# Side-chain changes in a minibinder against a head-tail adaptor protein

The starting design is a helical, 72-residue minibinder that sits against a head-tail adaptor protein through its third and fourth helices and the loop preceding them. All structures here are modeled, so every effect on binding is a prediction rather than a measurement.

Target sequence: MVLMDFIILKYDKTGTNDIGQPVYGHRESVTFSGWLDMLSGDERDSKAISASSSHVIITPDTTIAITNADRIMANGTVYEVTFVDNPVNIDHHLEIYLKVVS

Starting design: QLSPAQRRLRRLLEEVRRAGRDPAERDEAFRRFYEAGPIYENVPEVLEALSAESPEYGRSFYRFYRRQRRAQ

Predicted complex (target, then binder):
Amino acid sequence: MVLMDFIILKYDKTGTNDIGQPVYGHRESVTFSGWLDMLSGDERDSKAISASSSHVIITPDTTIAITNADRIMANGTVYEVTFVDNPVNIDHHLEIYLKVVS
Amino acid sequence: QLSPAQRRLRRLLEEVRRAGRDPAERDEAFRRFYEAGPIYENVPEVLEALSAESPEYGRSFYRFYRRQRRAQ
């Protein structure tokens, strides 16, 4: 598998409108490296994985701050984050479950 | 002098090289690696080492690991 670079698109305040209300959106932030693969039909049916997930990233970078409000971009494709798993909570790697947006 | 984890990874690489393009023999090697010790502490290191040999080997391990995750 090829190690790829990913950009986190953080959901954050991007400004204010003409009447002083906050405006939110996704902005580019931290990059990280990992391995992306498609989920199989068996995995999509698993109770441990969201039924809407299509892909997963395994990354050794356990320091990234990522939630299900954020998106990830790679090679012109944008993914919505569905679930982030830290297996056995030992901070060795993360498994980031994704749904294709575009 | 190799650590136990380094010896375990070296053995996996040797077994995968012997298996070559035989998917059943590769799965056998992955199963022995999984049984020989903790798997979660080695996933990125194994993916990197196997992918350097061949992208197919890395992908095969990635999918084997995910199958083991679902079985728990």
């Amino acid at each position: 598998m090829v190690l790829m670079d990913f950009i986190i698109l953080k959901y954050d305040k991007t400004g204010t409108n003409d009447i002083g209300q906050p405006v939110y959106g996704h902005r580019e932030s931290v990059t990280f490296s990992g391995w992306l693969d498609m989920l199989s039909g068996d995995e999509r049916d698993s109770k441990a994985i969201s039924a809407s997930s299509s892909h997963v990233i395994i990354t050794p970078d356990t320091t990234i701050a990522i939630t299900n409000a954020d998106r990830i971009m790679a090679n012109g494709t944008v993914y919505e984050v569905t679930f982030v798993d830290n297996p056995v909570n030992i901070d060795h790697h993360l498994e980031i479950y994704l749904k294709v947006v575009s | 002098q190799l650590s136990p984890a380094q010896r375990r990874l070296r053995r996996l690489l040797e077994e995968v090289r012997r298996a070559g393009r035989d998917p059943a023999e590769r799965d056998e090697a992955f199963r022995r690696f999984y049984e020989a010790g903790p798997i979660y502490e080695n996933v990125p290191e194994v993916l990197e080492a196997l992918s350097a040999e061949s992208p197919e080997y890395g992908r095969s391990f990635y999918r084997f690991y995910r199958r083991q995750r679902r079985a728990q």

The binder's loop lies by target P87, V88 and H92. Helix 3 covers target W35, I58 and H93, while helix 4 runs from target M1 to the acidic target residues D37, E43, D85 and E95.

## Round 1: S51->Y

S51->Y appears strongly detrimental to predicted binding. In helix 3, the serine rests against target M1 and hydrogen-bonds to its backbone. With tyrosine, the binder cannot be placed reliably, so the new contacts are unknown. The ring may simply be too large for this spot.

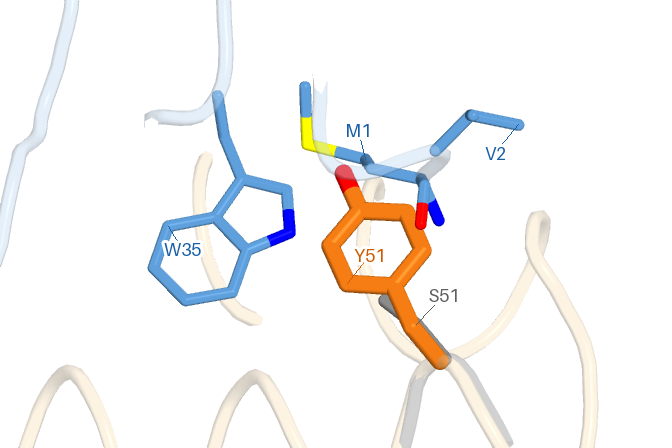
S51->Y laid onto the earlier design's pose, with the old side chain gray, the new one orange, and target M1, V2 and W35 blue. Dashes in these pictures mark polar contacts in a single prediction; the text follows the consensus of the predictions, so the two can differ.

## Round 2: L13->V

L13->V leaves the binder's predicted hold tighter than the starting design's. Neither side chain makes lasting contact with the target from helix 1, and binder Y40 loses its backbone hydrogen bond to target H92. The contacts do not explain the gain. V13 is carried forward.

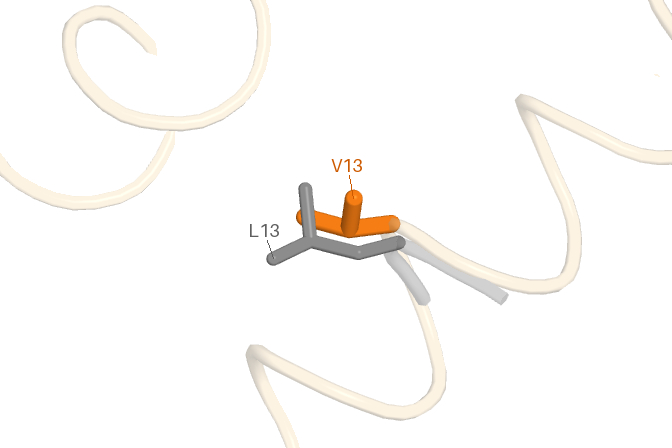
L13->V, with no target residue close enough to draw.

## Round 3: V43->P

Under V43->P, predicted affinity goes down relative to the best design so far. Proline lies against target I58 and H93 just as valine does. Since the partners are the same, the cost may come from proline's different shape or its constraint on the helix 3 backbone.

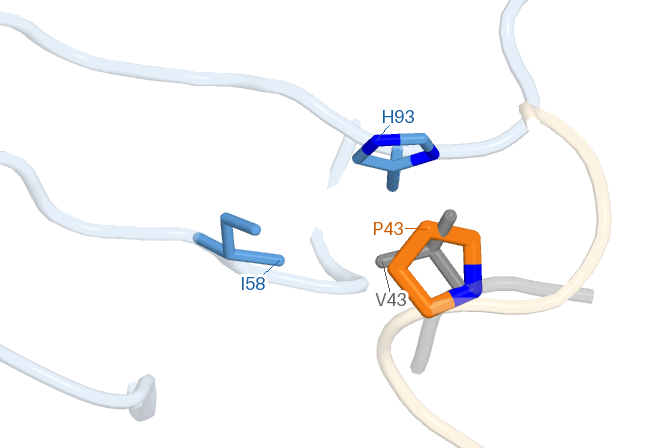
V43->P beside target I58 and H93.

## Round 4: Y40->T

Due to Y40->T, the modeled interaction is undermined. The loop tyrosine leans on target P87 and V88, whereas threonine only grazes target V88, H92 and H93. Binder E48 also loses contact with target W35. Threonine is probably too short to cover the nonpolar patch that the ring reaches.

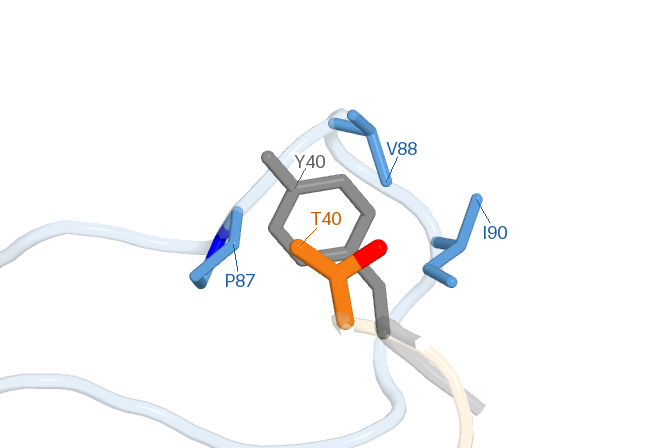
Y40->T with target P87, V88 and I90.

## Round 5: Y65->R

Y65->R appears highly detrimental to binding in the model. This helix 4 tyrosine lies against target I58 and E95 and hydrogen-bonds to the latter. Arginine could in principle pair with that glutamate, yet the variant yields no trustworthy complex. A flexible, charged chain seems a poor substitute for a ring with a polar tip.

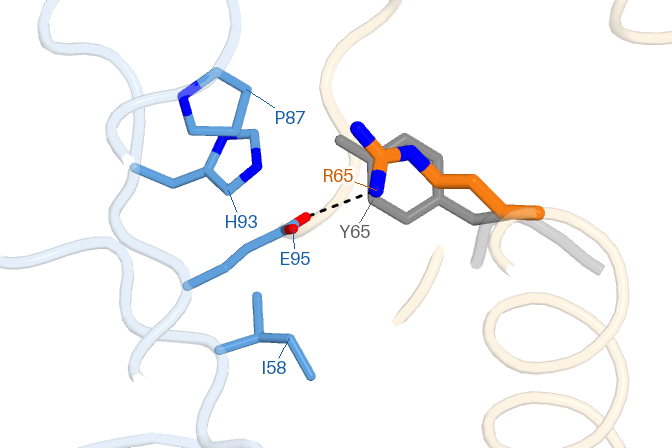
Y65->R among target I58, P87, H93 and E95.

## Round 6: E45->M

E45->M leaves the computed hold looser than that of the best design so far. The glutamate in helix 3 hydrogen-bonds to target H92, while methionine finds no stable partner. Binder R66 gains packing against target D37, but this apparently fails to offset the lost polar contact.

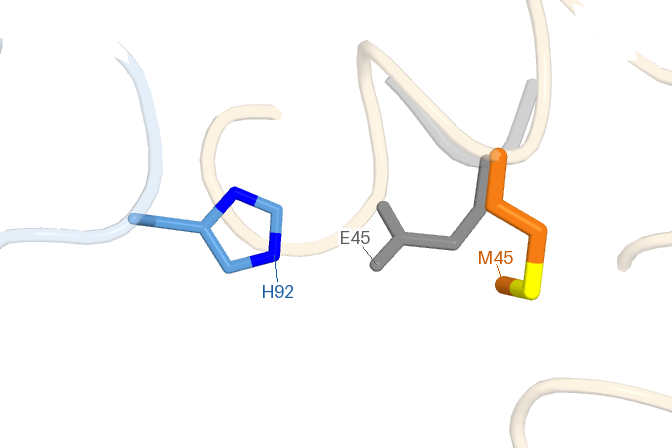
E45->M next to target H92.

## Round 7: P55->M

Under P55->M, predicted affinity drops sharply. Methionine keeps this helix 4 position's backbone hydrogen bond with target M1 and adds packing against target M1 and V2. Binder Y40 also regains its bond to target H92.

However, binder Y62 loses its packing against target W35 and its hydrogen bonds to the backbones of target W35 and V56. Extra bulk at the target's N-terminus may shift how helix 4 sits.

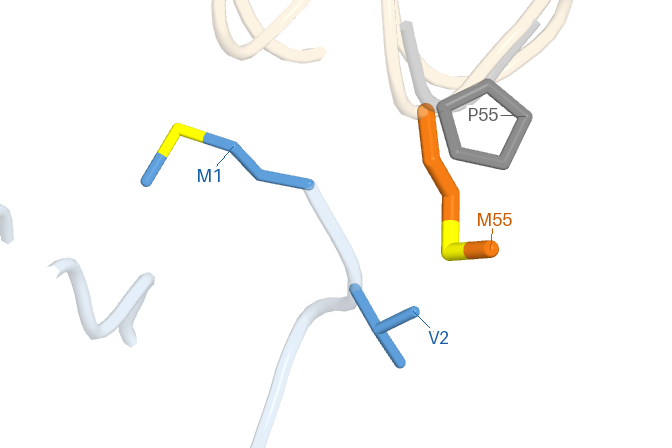
P55->M beside target M1 and V2.

## Round 8: R59->I

Due to R59->I, the predicted interaction is severely undermined. Both side chains touch target M1 from helix 4, and binder Y40 gains backbone hydrogen bonds to target H92 and H93. Yet binder Y62 loses the same contacts with target W35 and V56 as in round 7. Isoleucine, which is nonpolar and branches near the backbone, may likewise unseat the helix.

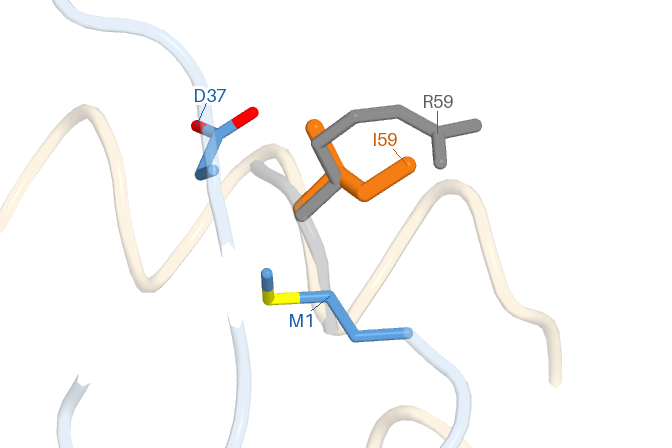
R59->I with target M1 and D37.

## Round 9: Y62->F

Y62->F appears beneficial to predicted binding. The helix 4 ring still nestles among target M1, W35, D37, V56 and I58, but without the hydroxyl it gives up hydrogen bonds to the target backbone at W35, V56 and I58.

Burying a hydroxyl means stripping water from it, and those bonds may not repay that cost. This suggests that rounds 7 and 8 suffer more from disturbed packing than from lost hydrogen bonds. F62 is carried forward with V13.

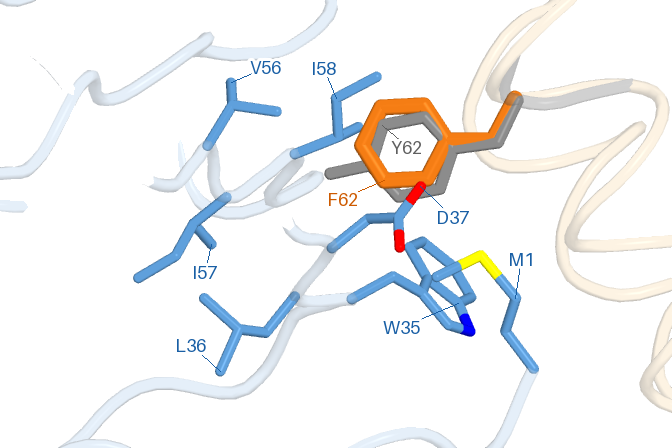
Y62->F among target M1, W35, L36, D37, V56, I57 and I58.

## Round 10: F62->N

F62->N loosens the modeled hold compared with the best design so far. Asparagine still touches target M1 and hydrogen-bonds to target D37, but no longer packs against target W35, V56 or I58. Binder V43 and Y65 lose target I58 as well. The ring therefore seems to support a hydrophobic cluster that a small polar side chain cannot maintain.

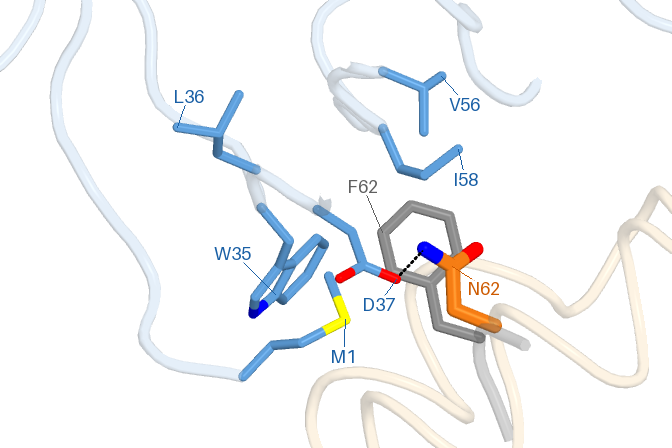
F62->N with target M1, W35, L36, D37, V56 and I58.

## Round 11: P23->D

Under P23->D, predicted affinity holds about steady. Neither residue engages the target consistently from helix 2, which fits the lack of a clear effect. Proline stays.

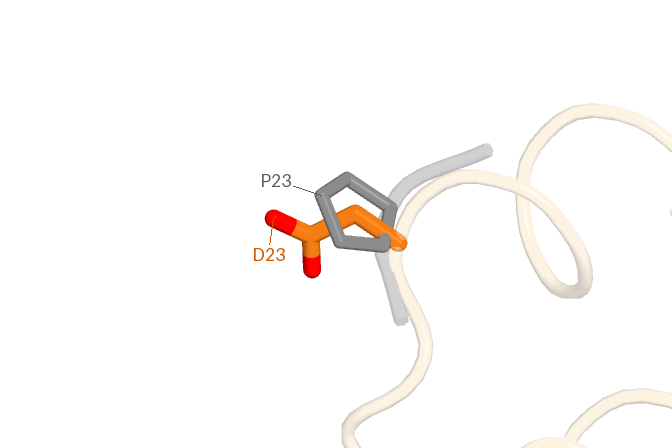
P23->D, with no target residue near enough to show.

## Round 12: R59->E

With R59->E, the computed interaction is essentially undisturbed. Glutamate rests against target M1 as arginine does, so positive charge seems unnecessary here. Taken with round 8, this suggests that the position prefers a flexible polar chain that does not branch near the backbone. Arginine stays.

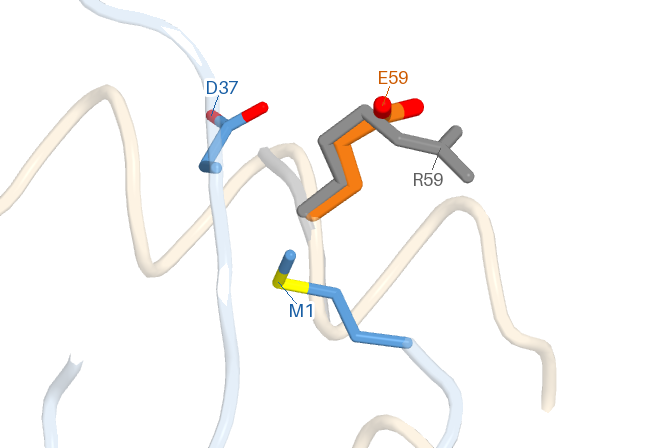
R59->E near target M1 and D37.

## Round 13: R66->N

R66->N appears detrimental to modeled binding. From helix 4, arginine forms salt bridges with target D37 and E43, hydrogen-bonds to the backbone of target M38, and lies against target D37 and V56. Asparagine only touches target E43, probably lacking the reach and charge for this network. Binder R59 picks up a salt bridge to target D37 without rescuing the design, and binder E48 loses target W35.

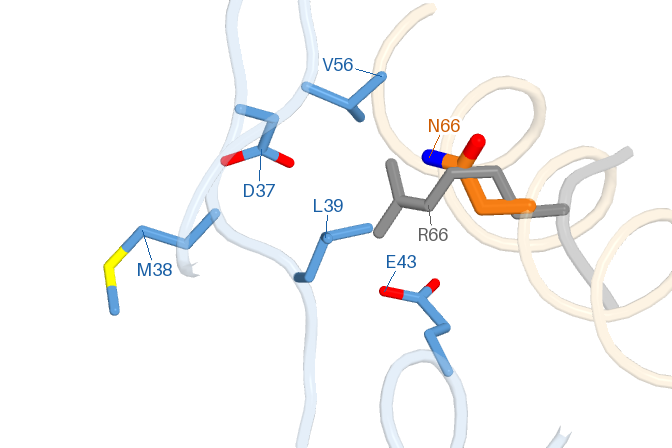
R66->N among target D37, M38, L39, E43 and V56.

## Round 14: N42->R

N42->R leaves the predicted hold looser than that of the best design so far. Either loop residue merely brushes target H92, and binder Y40 regains its backbone hydrogen bond to that histidine. These contacts offer no clear reason for the decline.

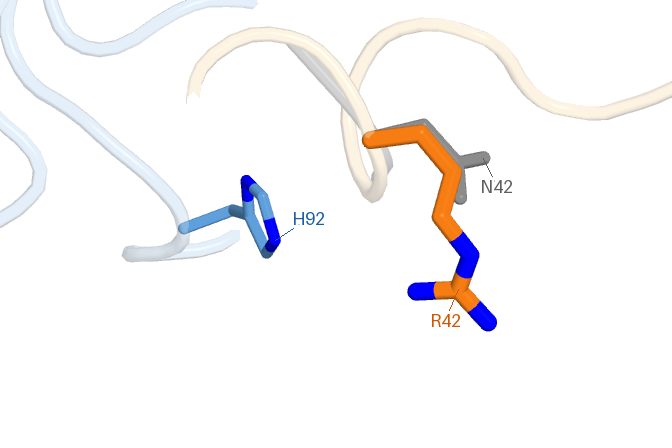
N42->R beside target H92.

## Round 15: Q68->M

Under Q68->M, predicted affinity goes up. Neither side chain has a persistent target partner, so the contacts do not account for the gain. Methionine may help stabilize helix 4, though that is conjecture. M68 is carried forward.

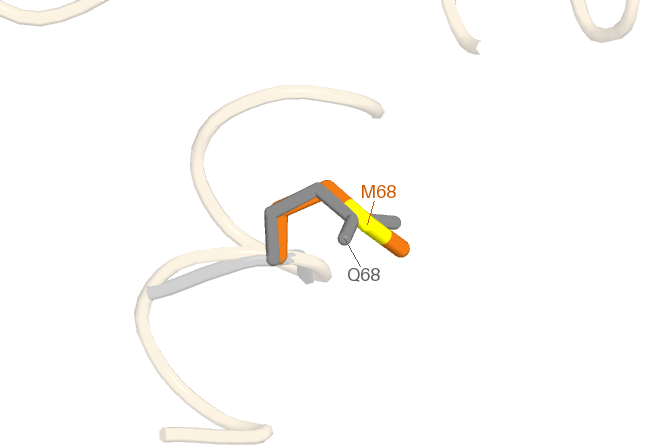
Q68->M, with no target residue within drawing range.

## Round 16: V43->Y

Due to V43->Y, the modeled interaction is badly undermined. Valine fits against target I58 and H93 from helix 3, whereas the tyrosine variant has no dependable placement on the target. Crowding is a plausible cause, and together with the proline result it suggests a site sensitive to shape.

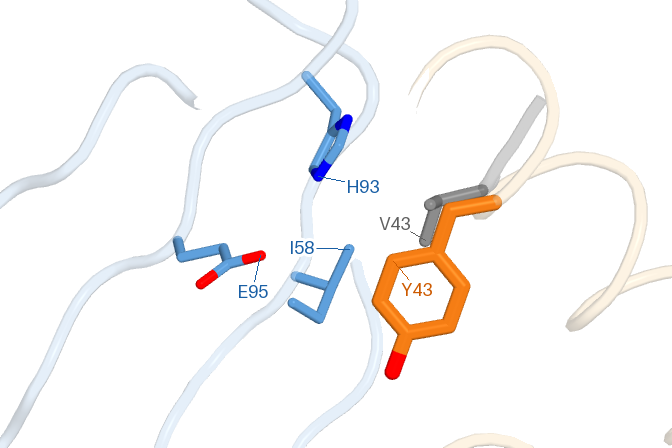
V43->Y with target I58, H93 and E95.

## The final design

The best design overall carries L13->V, Y62->F and Q68->M, and is predicted to bind far better than the start. Of these, only F62 is in steady contact with the target.

Final sequence: QLSPAQRRLRRLVEEVRRAGRDPAERDEAFRRFYEAGPIYENVPEVLEALSAESPEYGRSFFRFYRRMRRAQ

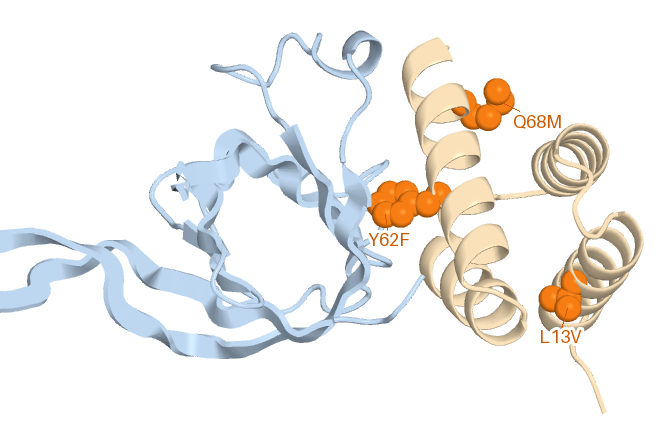
The whole final complex, with the target pale blue, the binder pale orange, and the side chains that differ from the start as orange spheres.

## What this target wants from a binder

The predictions favor a hydrophobic center over target W35, V56 and I58. At binder position 62, phenylalanine does better than tyrosine or asparagine. Around it, they favor a compact valine at 43 and a tyrosine at 65, which both covers target I58 and bonds to target E95. Binder P44 and L47 also cover this surface but are untested.

Toward the edges, the models prefer binder Y40's ring against target P87 and V88, binder E45's hydrogen bond to target H92, and the long, positive binder R66 between target D37 and E43. Binder R63 and R69 form further salt bridges, also untested. Near target M1, they favor keeping binder S51 and P55 small, with a flexible polar residue of either charge at 59.

The predictions argue against bulk at binder positions 43, 51 and 55, proline at 43, isoleucine at 59, and arginine at 42 or 65. Added contacts at the edge do not appear to pay when the central ring loses packing, while changes that make no steady target contact, such as those at 13 and 68, can still improve predicted binding.